# Designing a nanobody against UPF0352 protein B3C1_11774

The target is UPF0352 protein B3C1_11774 from Gallaecimonas, possibly a single domain of it.

Target sequence: MPFQSKYDPERITNLSSDLLGLLSKEKVPVDLALMVLGNVLSNVVNDNVPAGQRAALVKQFAKTLEQSVVAGHH

Starting nanobody (numbered sequentially, without an antibody scheme): QVQLVESGGGSVQAGGSLRLSCAASGYDISAYNFAWFRQAPGKGDERVAVIETIFGYTNYADSVKGRFTISQDNAKNTVYLQMNSLKPEDTALYYCASWNPLRSLGRASNWGQGTQVTVSS

Computed backbone of the complex, before any changes:
């Protein structure tokens, strides 16, 4: 069964805010934050996405992520 | 500069078909979600169709399911809305919008100006 988006933006915003809040509360520096988020992402994909679909999904995700952050701000 | 330009609107009799185009410039559409919206006189905006980039999902308003199809052609940097079996209630200004699902969380960051569709009985 293919994945479908069923989630409204408010649910995504709330979960994202909770995660950012955790990183802020723990004073996580950016290099550690990226390592942690990368590990979590990899585990979610490996645990939930059929093996034959993982490479294409991750490639598409990486393309979209690159575009989300290329504005030249720090 | 990032720009979306719609075309393909016009007048058509009920039962007819139109294909709308949303041509993008200034960015690669393959990294973005797209939606078609419509605004009929005296009504709020209605999200008609969505194509999601990461998982490849499409979604449609109940009022157009089975009649409308959203698609994209990455080589032409263009998103389409194929509208079949048109009804007078489909008369509206149709416009496209795009957003990066990892940045905007569904709030459109780019909008076209729209193309008018008029369906007469």
């Amino acid at each position: 069964m293919p994945f479908q988006s069923k989630y409204d933006p408010e649910r995504i915003t709330n979960l994202s805010s909770d995660l950012l809040g955790l990183l802020s509360k723990e004073k996580v520096p950016v290099d550690l934050a990226l390592m942690v988020l990368g590990n979590v992402l990899s585990n979610v994909v490996n645990d939930n996405v059929p093996a034959g679909q993982r490479a294409a999904l991750v490639k598409q995700f990486a393309k979209t992520l690159e575009q989300s952050v290329v504005a030249g701000h720090h | 500069q990032v720009q979306l330009v719609e075309s393909g609107g016009g007048s058509v009799q009920a039962g007819g078909s139109l294909r709308l185009s949303c041509a993008a410039s200034g960015y690669d559409i393959s990294a973005y979600n797209f939606a078609w919206f419509r605004q009929a006189p005296g009504k709020g905006d209605e999200r008609v169709a969505v194509i999601e980039t990461i998982f490849g999902y499409t979604n449609y308003a109940d009022s157009v399911k089975g009649r409308f199809t959203i698609s994209q052609d990455n080589a032409k940097n263009t998103v389409y809305l194929q509208m079949n079996s048109l009804k007078p209630e489909d008369t509206a200004l149709y416009y496209c919008a795009s957003w990066n699902p990892l940045r905007s969380l569904g709030r459109a960051s780019n909008w076209g100006q729209g193309t008018q569709v008029t369906v007469s009985s």

All structures and binding effects here are a model's predictions, presumably sensible but not measured.

## 1. A31H/I54S

The A31H/I54S mutant is predicted to bind far worse than the parent sequence. In the parent, Ala31 of CDR1 lies against target Lys63 and Gln67 and hydrogen-bonds through its backbone to target Thr64, while Ile54 of CDR2 covers target Phe61 and Thr64. The mutant cannot be placed reliably. Histidine may crowd a tight site and serine gives up nonpolar surface, but their effects cannot be separated.

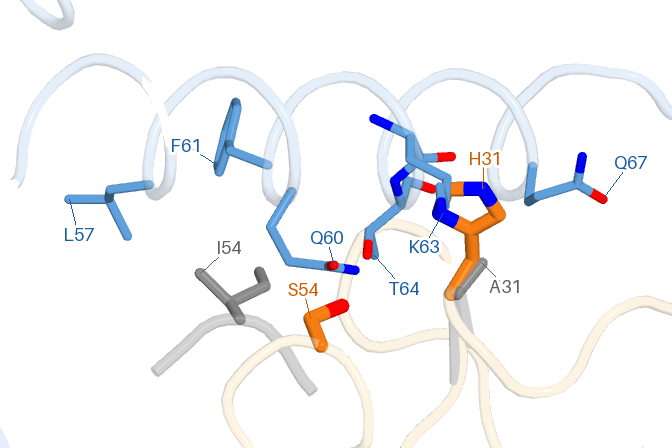
A31H/I54S laid onto the parent's pose, with old side chains in gray, new ones in orange and target residues, including Phe61, Lys63, Thr64 and Gln67, in blue. Dashes in these pictures mark polar contacts in a single prediction; the text goes by what most predictions agree on, which may be fewer bonds.

## 2. I54L/L102V

With I54L/L102V, the modelled interface deteriorates. Nanobody Ile54 and Leu102, the latter in CDR3, share target Phe61 and Thr64, and Leu102 also reaches target Leu65. Both replacements remain hydrophobic, yet no dependable pose emerges. This helical patch may be sensitive to shape, since one mutation moves a branch point and the other shortens a side chain.

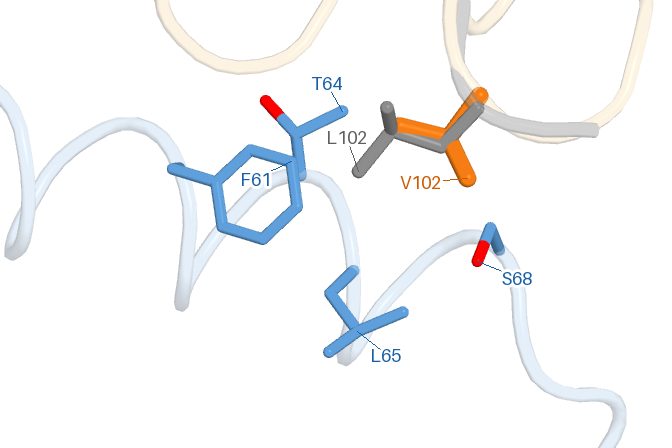
L102V beside target Phe61, Thr64, Leu65 and Ser68.

## 3. A31L

A31L on its own is expected to hurt binding. Leucine replaces the methyl group that nestles against target Lys63 and Gln67, and the binding mode becomes uncertain. The nanobody backbone comes close enough here to bond with target Thr64, so there is probably little room for a larger side chain.

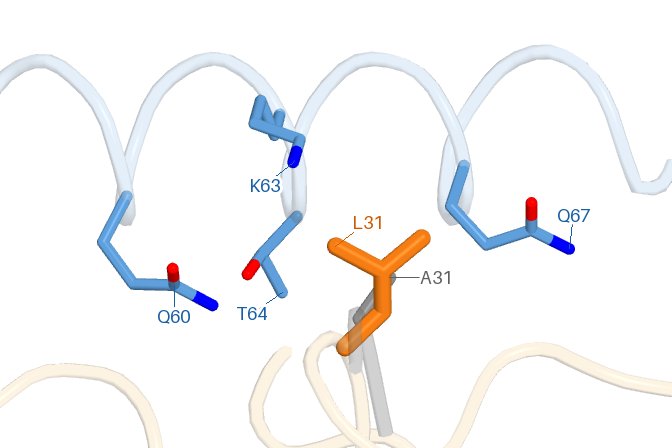
A31L near target Gln60, Lys63, Thr64 and Gln67.

## 4. S30A

S30A leaves predicted binding essentially unchanged, and the parent sequence is kept. Ser30 in CDR1 hydrogen-bonds to target Lys63 and, through its backbone, to target Gln60. Alanine keeps only the backbone bond. The bond to lysine seems dispensable, perhaps because water can replace it.

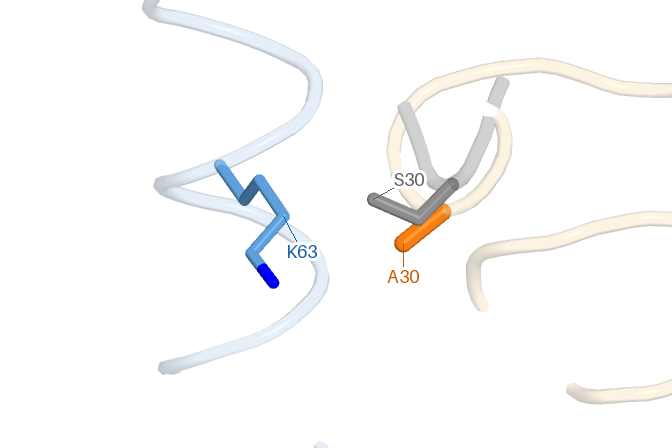
S30A next to target Lys63.

## 5. F55H

The F55H mutation is predicted to destabilize the complex. Phe55 in CDR2 rests against target Leu57, whereas the histidine mutant has no trustworthy pose. A more polar ring may be a poor partner for leucine, though this says little about side chains of other shapes.

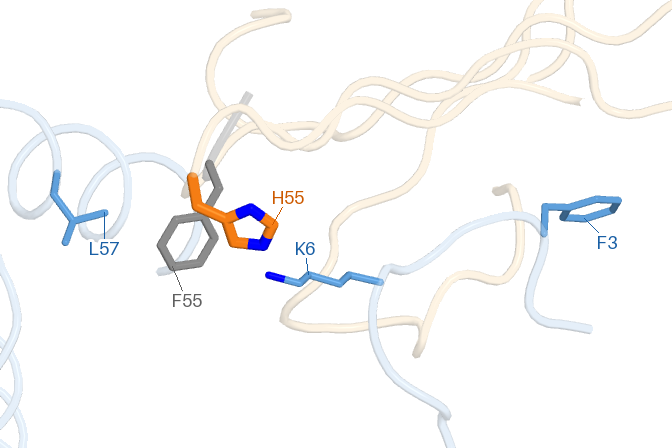
F55H among target Phe3, Lys6 and Leu57.

## 6. T53V

The modelled interface improves with T53V, which enters the parent sequence. Thr53 in CDR2 hydrogen-bonds to target Gln60, and valine makes van der Waals contact with that residue instead. The two side chains have nearly the same shape, with a methyl replacing the hydroxyl. The hydrogen bond may not have repaid the cost of stripping water from that hydroxyl.

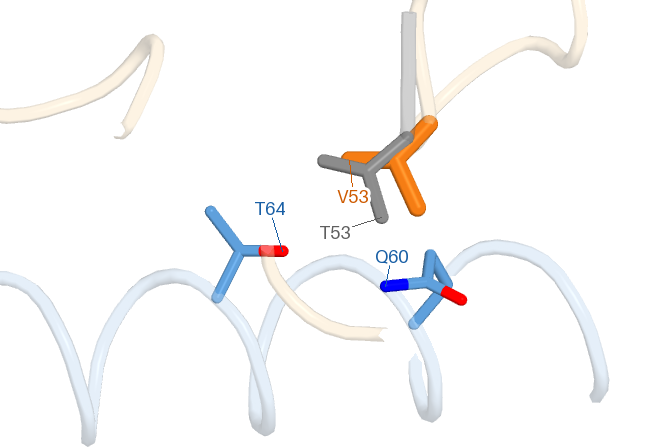
T53V beside target Gln60 and Thr64.

## 7. S30D

S30D is expected neither to help nor to hurt, and is not adopted. Nanobody Asp30 preserves the backbone bond to target Gln60, leans against target Lys63 and turns serine's hydrogen bond with it into a salt bridge. Charge pairs often add little where water competes for both partners, which may be the case here.

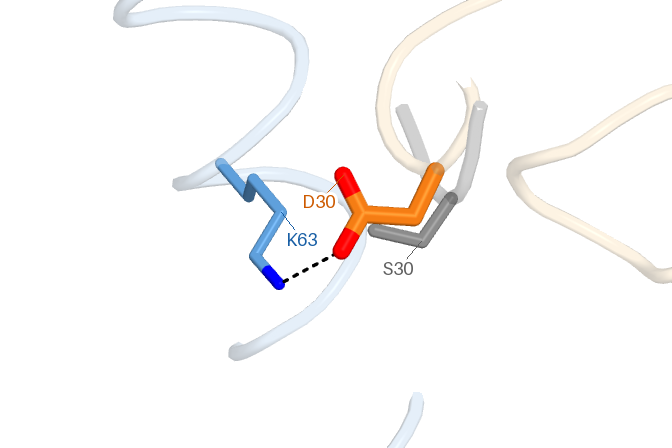
S30D next to target Lys63.

## 8. E52W/G106K

Predicted binding is much worse for E52W/G106K. Glu52 in CDR2 lies along Ser5 and Lys6 of the target's N-terminal loop and hydrogen-bonds to the Lys6 backbone. Gly106 in CDR3 only grazes target Gln4. The mutant yields no reliable pose. Losing the carboxylate or adding bulk at either position could plausibly dislodge this loop.

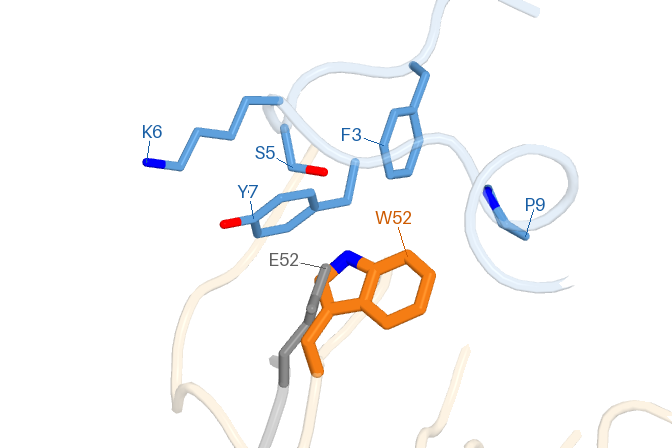
E52W among target Phe3, Ser5, Lys6, Tyr7 and Pro9.

## 9. S109T

S109T makes no appreciable difference to the modelled interface and is left behind. Neither serine nor threonine at this CDR3 position touches the target consistently, so the extra methyl has no evident partner.

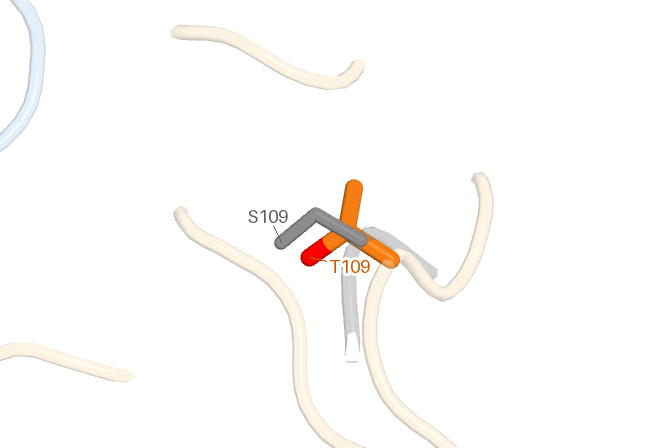
S109T, with no target residue close enough to be drawn.

## 10. L105P

The L105P mutant is predicted to bind better and becomes the parent sequence. Leu105 in CDR3 contacts target Thr13, whereas proline sits against the neighboring Ile12. Nanobody Arg103 also gains a hydrogen bond to the backbone of target Ser68. Proline offers a compact nonpolar surface and restricts its own backbone, so it may hold CDR3 in a suitable shape.

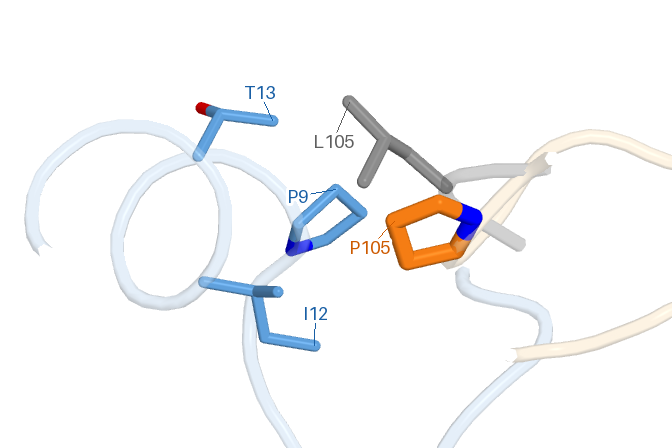
L105P beside target Pro9, Ile12 and Thr13.

## 11. F55V/N100H

F55V/N100H is predicted to destabilize the complex severely. Nanobody position 55 trades target Leu57 for Lys6 and Tyr7. In CDR3, His100 keeps asparagine's hydrogen bond to the target Thr64 backbone and its contact with Ser68, while also pressing against Thr64.

Nanobody Glu52 gains a bond to target Ser5, but Ala31 loses its backbone bond to target Thr64 and Ile54 leaves target Phe61. The larger histidine may pry the nanobody from the helix, although valine could also contribute.

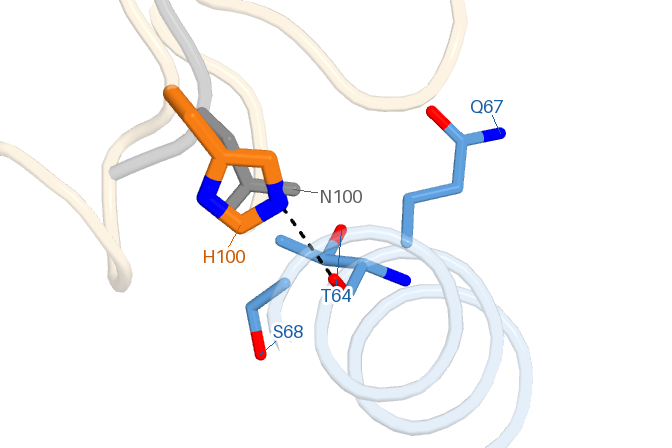
N100H against target Thr64, Gln67 and Ser68.

## 12. S30G

With S30G, predicted binding stays about level, so serine remains. Glycine keeps the backbone bond to target Gln60 and drops the bond to target Lys63, which pairs with nanobody Asp28 instead. Nanobody Arg103 loses its bond to the target Ser68 backbone. Every replacement tried at position 30 preserves the Gln60 bond, suggesting that the backbone matters more here than the side chain.

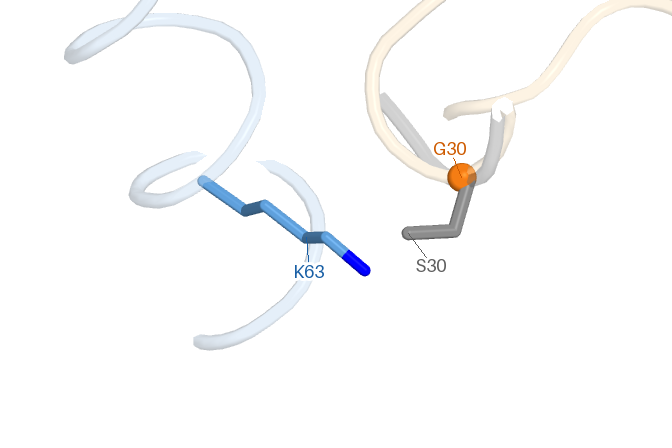
S30G next to target Lys63.

## 13. F55T/T58I

F55T/T58I is expected to help binding, and both mutations are carried forward. Nanobody Thr55 contacts target Lys6 and Tyr7 in place of Leu57, while position 58 in CDR2 has no lasting contact before or after. Along the target's N-terminal loop, nanobody Val50 now meets Phe3, Glu52 hydrogen-bonds to Ser5, and Tyr57 bonds to the Gln4 backbone.

A small side chain at 55 may let this loop settle against CDR2, though Ile58 could act indirectly. Valine made the same switch of partners in mutant 11, so that switch alone does not ensure a predicted gain.

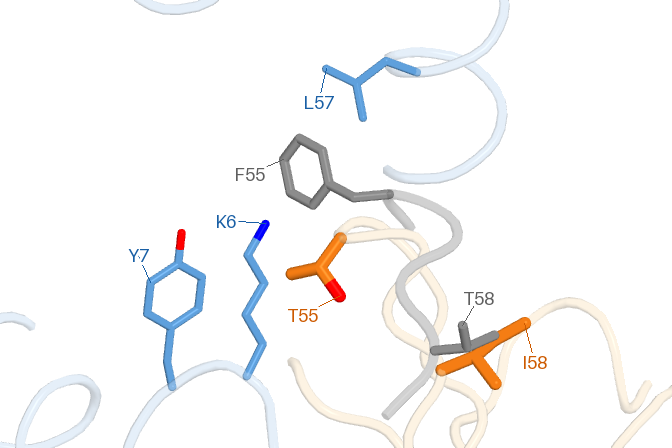
F55T/T58I with target Lys6, Tyr7 and Leu57.

## 14. A108P

The modelled interface is about as good with A108P as without it, and the parent sequence stands. Neither residue at this CDR3 position engages the target steadily. Nanobody Glu52 picks up a bond to the target Lys6 backbone, evidently with little net effect.

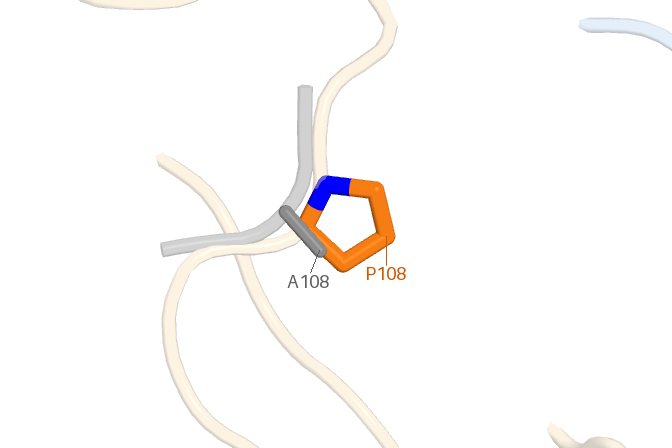
A108P, with no target residue within drawing distance.

## 15. L102H

Under L102H, the modelled interface deteriorates sharply. Nanobody Leu102 spans target Phe61, Thr64 and Leu65, and with histidine there the complex has no convincing pose. A flat, polar ring probably fits this largely nonpolar patch poorly. As a single mutation, it directly shows how much the prediction depends on position 102.

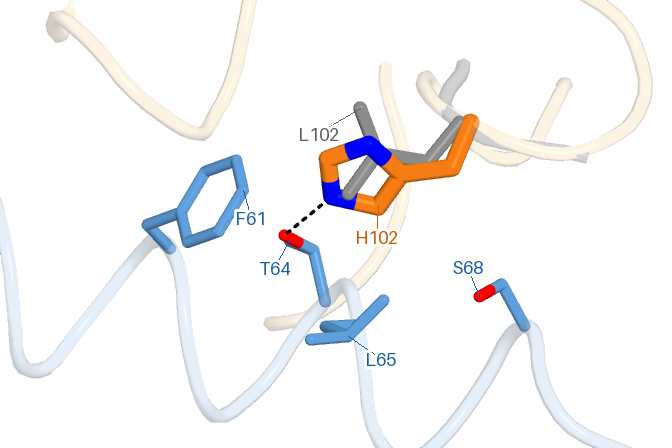
L102H facing target Phe61, Thr64, Leu65 and Ser68.

## 16. N59S/G106H

N59S/G106H is expected to hurt binding badly. Asn59 in CDR2 contacts target Phe3, which serine no longer reaches steadily. Nanobody His106 presses on target Pro9, which glycine only brushed, and the pose shifts. Nanobody Val50 and framework Arg47 both lose target Phe3, Arg47 meets target Gln4 instead, and Glu52 loses its bond to target Ser5. Either mutation might unseat the N-terminal loop, by removing support or by crowding it.

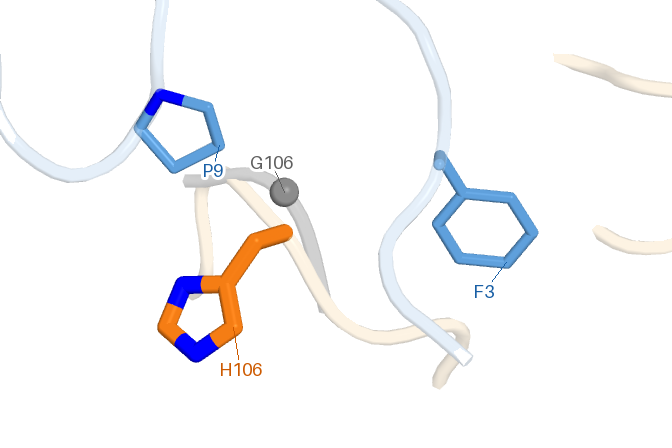
G106H near target Phe3 and Pro9.

## 17. I54F/N100D

The I54F/N100D mutant is predicted to bind much worse. Nanobody Phe54 retains target Phe61 and Thr64 and adds Gln60. Nanobody Asp100 stays against target Ser68 but now hydrogen-bonds to it instead of the Thr64 backbone. Nanobody Ala31 trades contact with target Gln67 for Thr64, Asp28 pairs with target Lys63, and Phe37 touches target Met1.

These additions evidently do not compensate. Aspartate lacks the amide hydrogens that can donate to a backbone carbonyl, and phenylalanine may be too bulky, so either could be responsible.

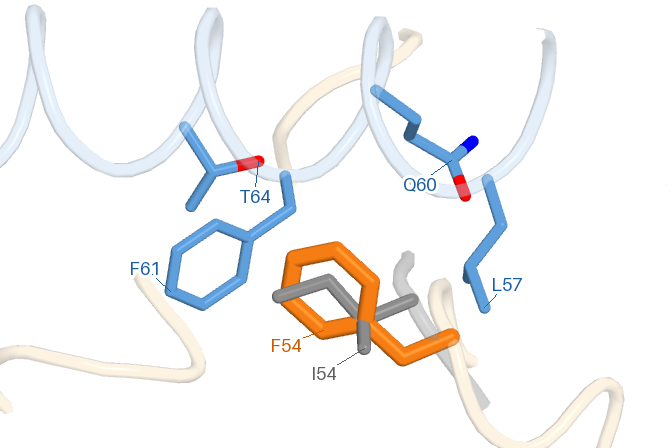
I54F among target Leu57, Gln60, Phe61 and Thr64.

## 18. Y32T/N100S

A large predicted destabilization follows Y32T/N100S. In CDR1, Thr32 hydrogen-bonds to target Gln67, where tyrosine lay against it. Nanobody Ser100 bonds to target Ser68 and gives up the Thr64 backbone. Nanobody Asp28 gains bonds to target Lys63 and Gln67, and Glu52 to the target Lys6 backbone.

As in mutant 11, however, nanobody Ala31 loses its backbone bond to target Thr64 and Ile54 loses target Phe61. Both mutants replace Asn100, hinting that it helps seat the nanobody on the helix, though neither isolates it.

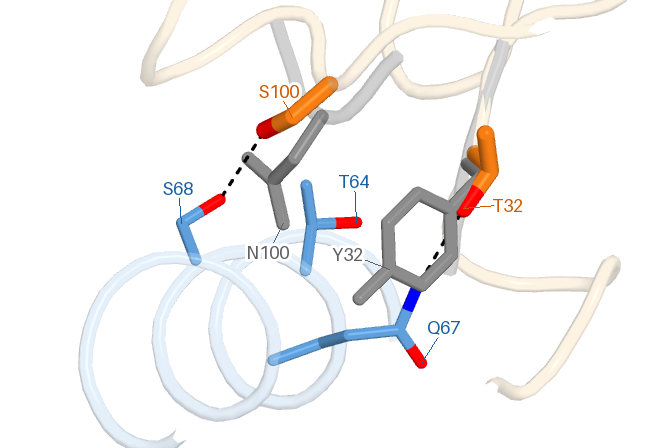
Y32T/N100S beside target Thr64, Gln67 and Ser68.

## 19. Y32M/F34V

Y32M/F34V is predicted to stabilize the complex, and both mutations are kept. Nanobody Met32 lies against target Gln67 as tyrosine did, and position 34 in CDR1 makes no steady contact with either side chain. Elsewhere, nanobody Arg47 gains target Pro2 and Gln4, Glu52 bonds to the target Lys6 backbone, and Val50 leaves target Phe3. The local contacts do not explain the gain, which might reflect repacking within the nanobody.

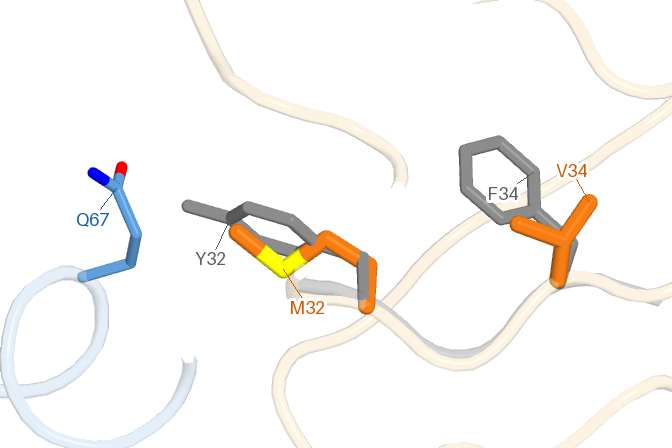
Y32M/F34V with target Gln67.

## The final design

The best design combines Y32M/F34V/T53V/F55T/T58I/L105P. It is predicted to bind far better than the starting nanobody, and its interface is modelled with confidence.

Final sequence: QVQLVESGGGSVQAGGSLRLSCAASGYDISAMNVAWFRQAPGKGDERVAVIEVITGYINYADSVKGRFTISQDNAKNTVYLQMNSLKPEDTALYYCASWNPLRSPGRASNWGQGTQVTVSS

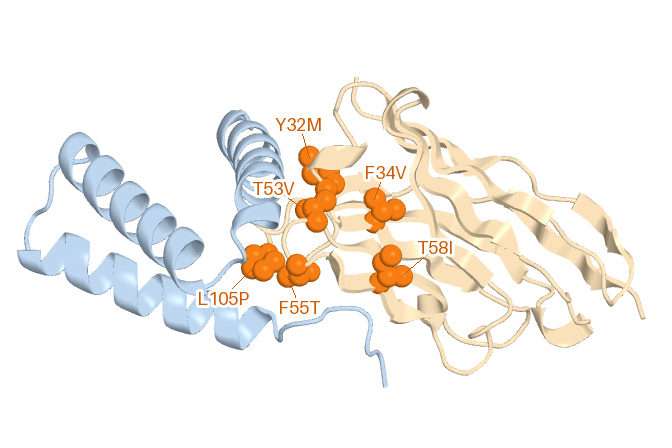
The whole final complex, with the target in pale blue, the nanobody in pale orange and side chains that differ from the start as orange spheres.

## What this target wants from a binder

The predictions favor aliphatic side chains over the target's helical patch of Phe61, Thr64 and Leu65, supplied by nanobody Leu102 and Ile54, with Pro101 against Thr64. Around them, they favor a small Ala31, a nonpolar Val53 against target Gln60, and Asn100 bonded to the target Thr64 backbone. Nanobody Met32 and Arg103 border this patch at target Gln67 and Ser68. Support for Ile54 and Asn100 comes only from double mutants.

At the target's N-terminal end, the favored design uses Glu52 to hydrogen-bond with target Ser5 and Lys6, flanked by nanobody Arg47, Val50 and Tyr57. A small Thr55, introduced together with Ile58, meets target Lys6 and Tyr7, while a compact Pro105 covers target Pro9 and Ile12.

The predictions argue against bulk at nanobody position 31, against histidine at 55 or 102 and, more tentatively, against large replacements for Glu52 or Gly106. Positions 30, 108 and 109 tolerate the substitutions tried but gain nothing from them. Extra hydrogen bonds and salt bridges at the edge are not expected to make up for a disturbed fit around target Phe61 and Thr64.